Client: The target is a DUF1573 domain-containing protein from Bacteroides, and the chain used here may be only one domain of it. Its sequence: MNDMNLNGPLLYSIFLWLFVSVTSCSHRTSQNQENNVFTAQVTFNDSIHDFGTFSSDNPTQKYIFFFMNRSNVPAVILNVTPSCRCISTEYTREVVLPGKSGKVEVTFDGTKSAVGYFDKSVQIRMNSPHTYTLNIKGHME
The binder is a nanobody, numbered by simply counting along the chain. Its starting sequence: QVQLVESGGGLVQAGGSLRLSCAASGFTVPIEVTYWYRQAPGKEREWVAAIVRSSGKTEYADSVKGRFTISRDNAKNTVYLQMNSLKPEDTAVYYCYVYAGRGYWGQGTQVTVSA

This is the structural model for those sequences.
């Protein structure tokens, strides 16, 4: 009991004679089943990476963001959306069990970007109402 | 109205098999992950297995690896749990849980494994 959010009565239940009445367990439609305690929660070791200044002669820069599943629910990365076509990603496709880690590798391809300062983001959607944002920044000369 | 309906539970002797079904209807967005959970009397609900819709990747709790298999039939909007080599410790109410923008639970199906 204590692990579930009591955001609305999950109960009672008995009335399902109406039809399906009692099973009403679901009585109450899907709302009782939106309990966030069964959604993933992760913590990234860091969420911003600065590549610093680098030459356009070495335009490809990579960084790996690691996260740990801090929830009791298996975590899944559902979608990863970069803010720029200059960014590609590779990421853990497997289910990440509680207490285990996953990663998102971000590659900035400077051949697809103008020289100068950049500040780009990557949005990560998981089986969670919370969307995670990672940032990469730098200055290509 | 979204619904998740589990079926296939029942009484079986240890060593036996059962196949559970979770039939989904009424969803307006795709179901992205389907899980099986179970809750034994007096215990907290615990995760059993998961299948990811986009990749087909599956994962299992250690206590069921090698004995249980999760699979799906997208045409029927149904996910299955094949349970083999059942033990009395597998006795529980088994729940389907899906993530489709938010979480939804089914009502559960009882599995009882006799010694």
């Amino acid at each position: 009991m204590n692990d579930m959010n009591l955001n609305g009565p999950l109960l009672y239940s008995i009335f399902l004679w109406l039809f399906v009445s009692v099973t009403s367990c679901s009585h109450r439609t899907s709302q009782n089943q939106e309990n966030n305690v069964f959604t993933a929660q992760v913590t990234f070791n860091d969420s911003i990476h600065d590549f610093g200044t680098f030459s356009s002669d070495n335009p490809t820069q990579k960084y790996i963001f690691f996260f740990m599943n801090r929830s009791n629910v298996p975590a899944v990365i559902l979608n990863v959306t970069p803010s720029c076509r200059c960014i590609s990603t590779e990421y853990t496709r497997e289910v990440v069990l509680p207490g285990k880690s996953g990663k998102v590798e971000v590659t900035f391809d400077g051949t697809k970007s103008a020289v100068g300062y950049f500040d780009k983001s990557v949005q990560i959607r998981m089986n969670s109402p919370h969307t995670y944002t990672l940032n990469i920044k730098g200055h290509m000369e | 109205q979204v619904q998740l309906v589990e079926s296939g539970g029942g009484l079986v002797q240890a060593g036996g098999s059962l196949r559970l079904s979770c039939a989904a209807s009424g969803f307006t967005v795709p179901i992205e992950v389907t899980y099986w959970y179970r809750q034994a009397p007096g215990k907290e609900r615990e995760w059993v297995a998961a299948i990811v819709r986009s990749s087909g990747k599956t994962e299992y709790a250690d206590s069921v690896k090698g004995r249980f298999t999760i699979s799906r039939d997208n045409a029927k909007n149904t996910v299955y749990l094949q349970m083999n080599s059942l033990k009395p410790e597998d006795t529980a109410v088994y729940y389907c849980y899906v993530y489709a923008g938010r979480g939804y639970w089914g009502q559960g199906t009882q599995v009882t494994v006799s010694a």
Where do the structures and the verdicts on binding come from?

Consultant: All of them are computed; nothing here has been measured, so every statement about binding is a prediction.

Client: First mutant, on the starting design: Y99R+Y104P, two swaps in the CDR3 loop. Stronger binder, weaker binder, or no change?

Consultant: Weaker binder, by a large predicted margin, so the start remains the current lead. Y99 packs against the target's L78, N127 and S128, and its side chain hydrogen-bonds to the backbone of S128. Y104 has no steady contact. In the mutant, neither new residue can be placed with confidence. Arginine gives up an aromatic ring that was in use, which may contribute, but the two swaps can't be separated.

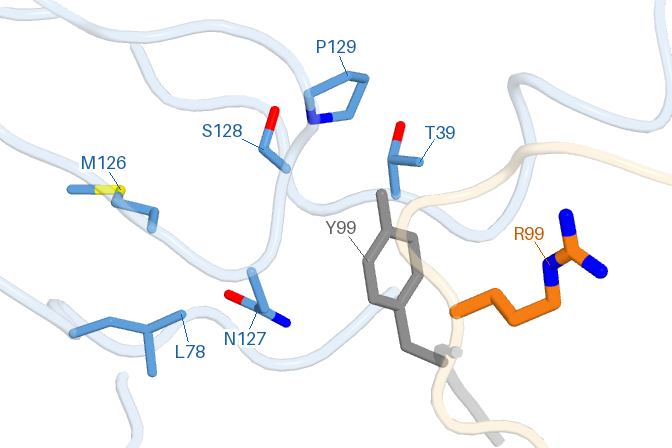
Close-up of Y99R near target residues L78, N127 and S128, with the old side chain in gray, the new one in orange and the target in blue. The close-ups each come from a single predicted structure, whose polar contacts are dashed; the text goes by what most predictions agree on, which may be fewer bonds.

Client: Back on the starting design, Y35W+G103L+Y104I: one swap in CDR1, two in CDR3. Does predicted binding drop?

Consultant: Yes, it drops a long way, and the lead stays put. Y35 packs on the target's P74, hydrogen-bonds to that residue's backbone and also bonds to N127. G103 only grazes E34. The model gives no reliable position for any of the three replacements, so the contacts can't say which one hurts. All three are bulky and greasy, and fitting them in together may be the difficulty.

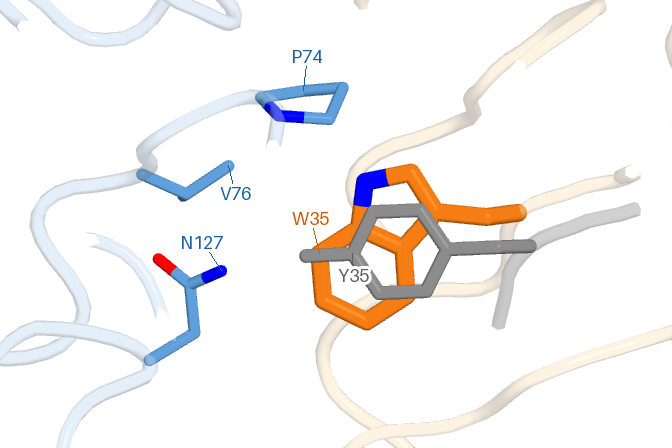
Close-up of Y35W beside target residues P74, V76 and N127.

Client: Y99W+G103A, both in CDR3, again on the starting design. Is it expected to bind more tightly or more loosely than the current lead?

Consultant: More tightly, by prediction, and it becomes the current lead. W99 keeps the packing on the target's N127 and S128 and adds T39 and P129, while letting go of L78 and the hydrogen bond to S128. A103 makes only a marginal contact, now with N35 instead of E34. The likely reason is the broader aromatic surface of tryptophan, though G103A comes along with it and its share is unknown.

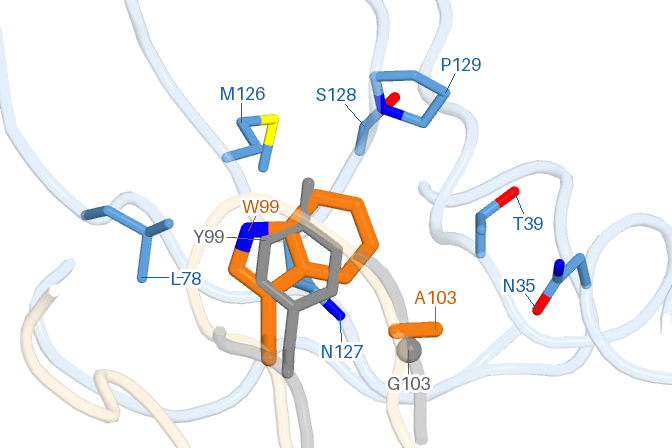
Close-up of Y99W and G103A with target residues N35, T39, N127, S128 and P129.

Client: On that new lead, a single swap in CDR2: E59M. Which bin: stronger, weaker, or no change?

Consultant: Weaker binder, and the predicted loss is large. The lead is unchanged. What stands out is that the listed contacts don't move: E59 packs on the target's V95 and L97, and so does M59. The swap does remove a charge, but the contacts alone don't explain so big a fall.

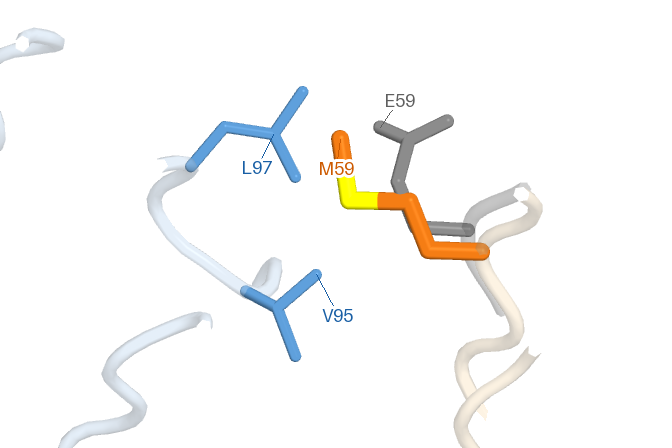
Close-up of E59M against target residues V95 and L97.

Client: E32R+V33Q in CDR1, plus Y97F in CDR3, on the same lead. Does predicted binding drop?

Consultant: It does, heavily, and none of the three is kept. E32 packs on the target's L78 and forms a salt bridge with R125. V33 packs on V76. Y97 packs on F38 and hydrogen-bonds to its backbone. None of the replacements settles into a dependable position. E32R would set a positive charge near the positive R125, a plausible source of trouble, but the other two swaps may share the blame.

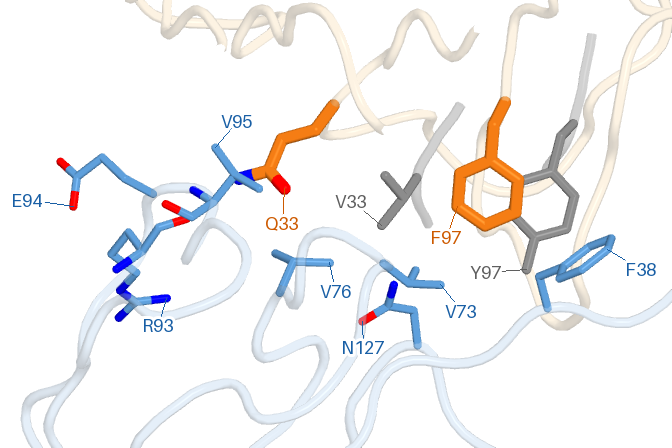
Close-up of Y97F and V33Q, with target residues F38, V76 and others nearby.

Client: Three swaps in CDR2, still on the lead with W99 and A103: R53M+K57R+E59K. More tightly or more loosely?

Consultant: More tightly, the model predicts, so all three carry forward into a new lead. K57 has a salt bridge with the target's E94; R57 keeps it and also packs on R93. K59 holds the same packing on V95 and L97 that E59 had. Position 53 has no steady contact before or after. The added contact from arginine may help, but the three swaps are never tested apart.

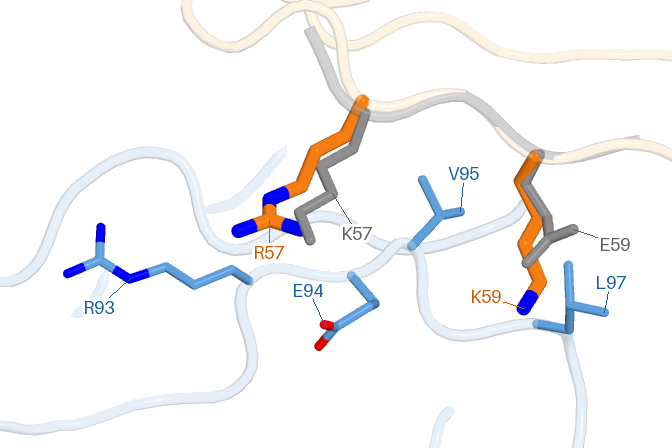
Close-up of E59K and K57R with target residues R93, E94, V95 and L97.

Client: E32Y alone, in CDR1 of the new lead. Stronger, weaker, or no change?

Consultant: Weaker binder, with a large predicted loss, so E32 stays. Y32 still packs on the target's L78, but the salt bridge to R125 is gone. As this is a single swap, the fall belongs to it, and the lost charge pairing is the probable cause.

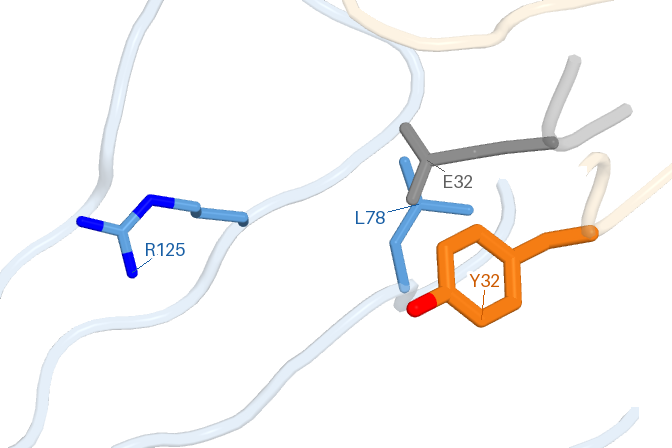
Close-up of E32Y by target residues L78 and R125.

Client: R57E+W99L, one in CDR2 and one in CDR3. Does predicted binding drop against the current lead?

Consultant: It drops sharply, and the lead stands. R57 is the partner of the target's E94, and W99 covers T39, N127, S128 and P129. Neither replacement has a position worth trusting. Glutamate at 57 would bring like charge towards E94, which probably counts against it; how much W99L adds is unclear.

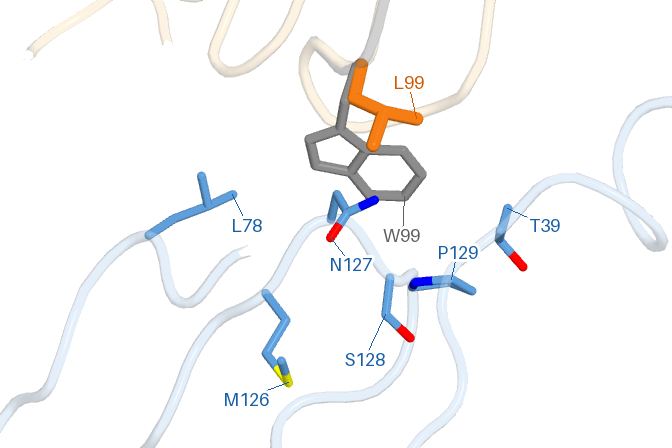
Close-up of W99L, laid onto the earlier design's pose, with target residues T39, N127, S128 and P129.

Client: Now R57Y alone. Is it expected to bind more tightly or more loosely than the lead?

Consultant: More loosely, a clear predicted loss though not among the large ones. R57 stays. Y57 still packs on the target's R93 but has no salt bridge with E94. Tyrosine carries no positive charge to offer that glutamate, which likely accounts for the loss.

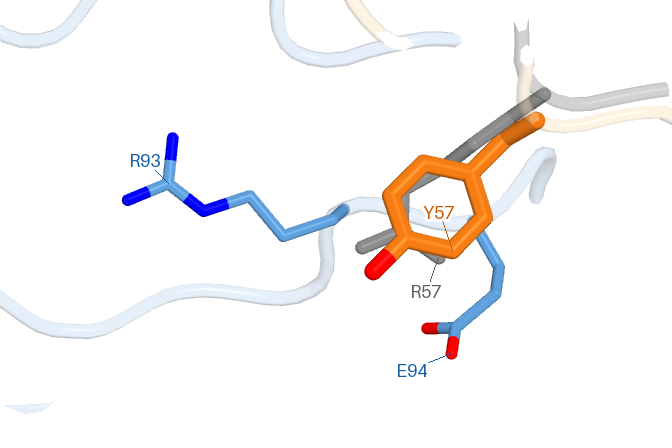
Close-up of R57Y with target residues R93 and E94.

Client: Y35G in CDR1 with V52T in CDR2, on the same lead. Which bin?

Consultant: Weaker binder, by a wide predicted margin; neither swap is kept. G35 loses every steady contact that Y35 made with the target's P74 and N127. T52 still packs on V76, as V52 does, and the binder's A50 picks up packing on P74. Glycine has no side chain to fill the space, so Y35G is the likelier culprit, though the pair isn't separated.

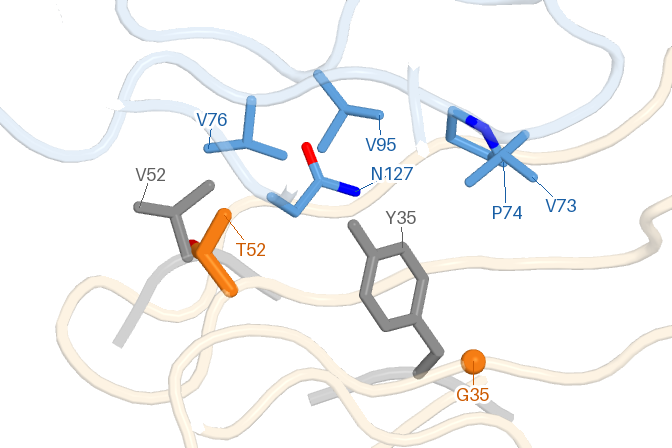
Close-up of Y35G and V52T around target residues P74, V76 and N127.

Client: V52I+R57H+K59Q, all in CDR2. Does predicted binding drop?

Consultant: Yes, plainly, and the lead holds. I52 packs on the target's V76 just as valine does. H57 only grazes R93 and loses the salt bridge with E94. Q59 gains a hydrogen bond to the backbone of V95 but no longer packs on L97. The missing salt bridge is a reasonable suspect, within a mutant that changes three things at once.

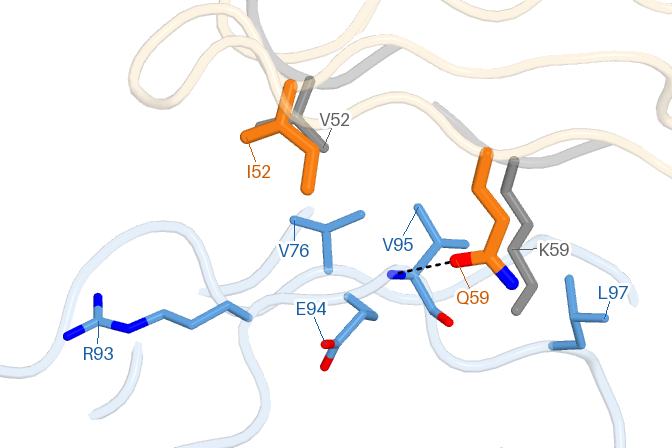
Close-up of K59Q and V52I with target residues V76, V95 and L97.

Client: Y97V+W99L+R102L, three swaps in CDR3. More tightly or more loosely than the current lead?

Consultant: Far more loosely, by prediction, and nothing changes in the lead. Y97 and W99 are the loop's aromatic contacts, on the target's F38 and on the T39 and N127–P129 stretch; R102 merely brushes N35. The model can't place any of the three new side chains confidently. Losing two aromatic rings together probably matters, but the shares can't be divided.

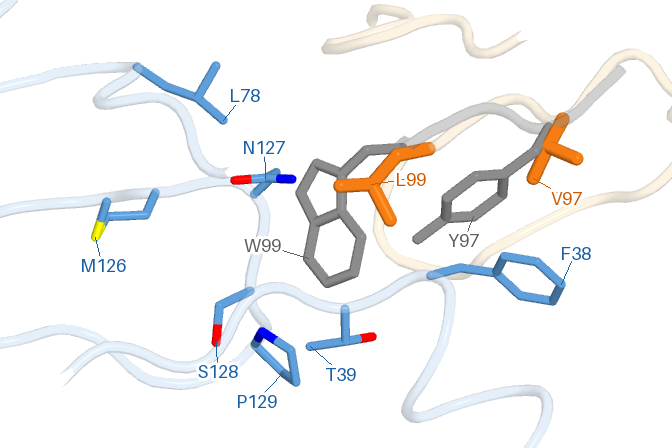
Close-up of W99L and Y97V near target residues F38, T39, N127, S128 and P129.

Client: Y35L alone, in CDR1. Stronger, weaker, or no change?

Consultant: Stronger binder, the model predicts, and L35 joins the lead. It keeps the packing on the target's P74 while giving up the hydrogen bonds to P74's backbone and to N127. The contact list therefore shows only losses and doesn't explain the gain. One possibility is that a purely greasy side chain suits this spot beside a proline better.

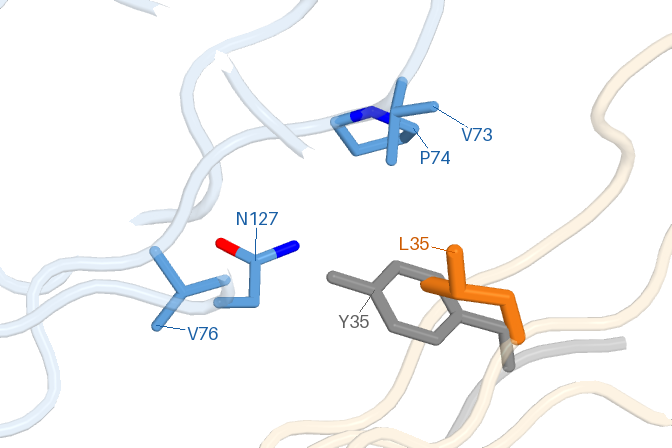
Close-up of Y35L at target residues P74 and N127.

Client: On the lead with L35, E32M+Y97F. Does predicted binding drop?

Consultant: Yes, by a large amount, so both original residues stay. M32 packs on the target's L78 but can't pair with R125. F97 loses the hydrogen bond to the backbone of F38 and hardly contacts that residue. Phenylalanine differs from tyrosine only by lacking the hydroxyl, so that polar group seems to matter, though E32M clouds the reading.

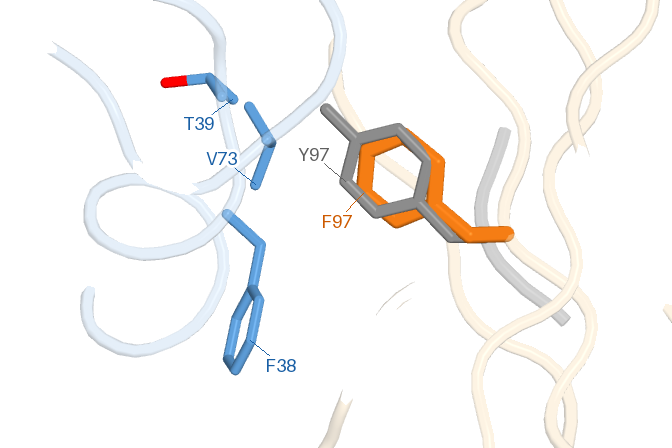
Close-up of Y97F with target residues F38, T39 and V73.

Client: V33N+L35V in CDR1, with R57Q in CDR2. More tightly or more loosely?

Consultant: Much more loosely, according to the prediction, and the lead is kept. N33 still packs on the target's V76. V35 has no steady contact, so the packing on P74 is lost there, and Q57 barely meets E94, without a salt bridge. The binder's W47 gains packing on P98. Valine is shorter than leucine and may simply not reach, but three swaps share this result.

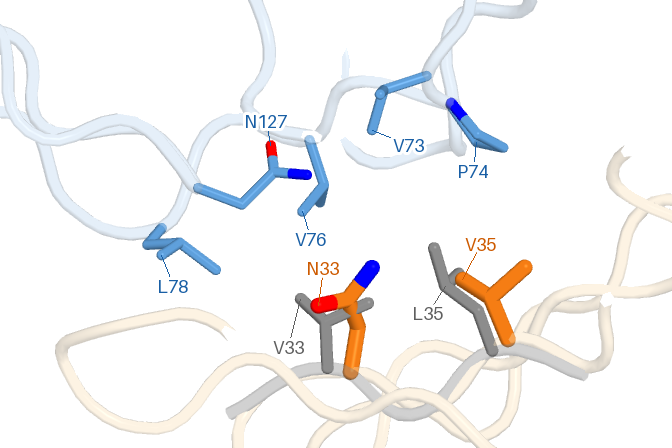
Close-up of V33N and L35V with target residues P74, V76 and N127.

Client: Which design comes out on top, then?

Consultant: The lead with R53M, K57R, E59K, Y35L, Y99W and G103A, predicted to bind far better than the start. Its sequence: QVQLVESGGGLVQAGGSLRLSCAASGFTVPIEVTLWYRQAPGKEREWVAAIVMSSGRTKYADSVKGRFTISRDNAKNTVYLQMNSLKPEDTAVYYCYVWAGRAYWGQGTQVTVSA

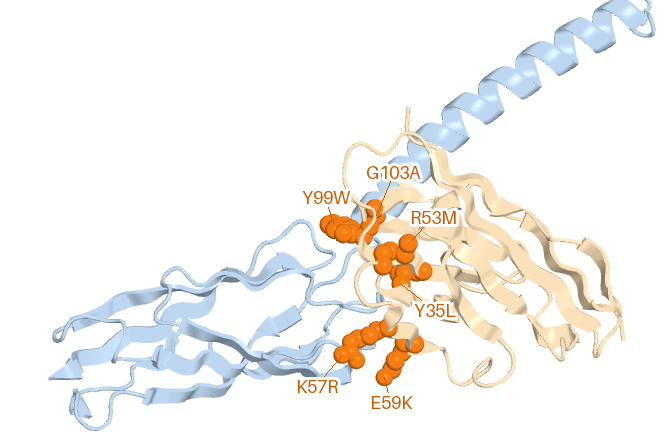
The whole final complex, target in pale blue and binder in pale orange, with the side chains that differ from the start as orange spheres.

Client: What does this target want from a binder?

Consultant: The predictions favor charge at the edges and greasy or aromatic side chains between. Keep glutamate at 32 for the target's R125: tyrosine alone costs a lot there. Keep arginine at 57 for E94: tyrosine alone is worse, and every mutant that loses that charge falls.

At 35, leucine on P74 beats tyrosine in a direct test. Avoid glycine and valine, which lose that contact, though both are seen only in combinations. At 99, favor tryptophan across T39 and N127–P129; arginine and leucine appear only in losing mixtures. Tyrosine at 97 looks worth keeping for F38, but its replacements are never tested alone.

Position 59 needs care. Methionine alone is poor despite unchanged packing on V95 and L97, while lysine sits in a winning trio, so a charged residue looks safer there. Valine at 33 and 52 covers V76; its substitutes keep that contact wherever the model places them, yet occur only in losing groups, so they remain unjudged.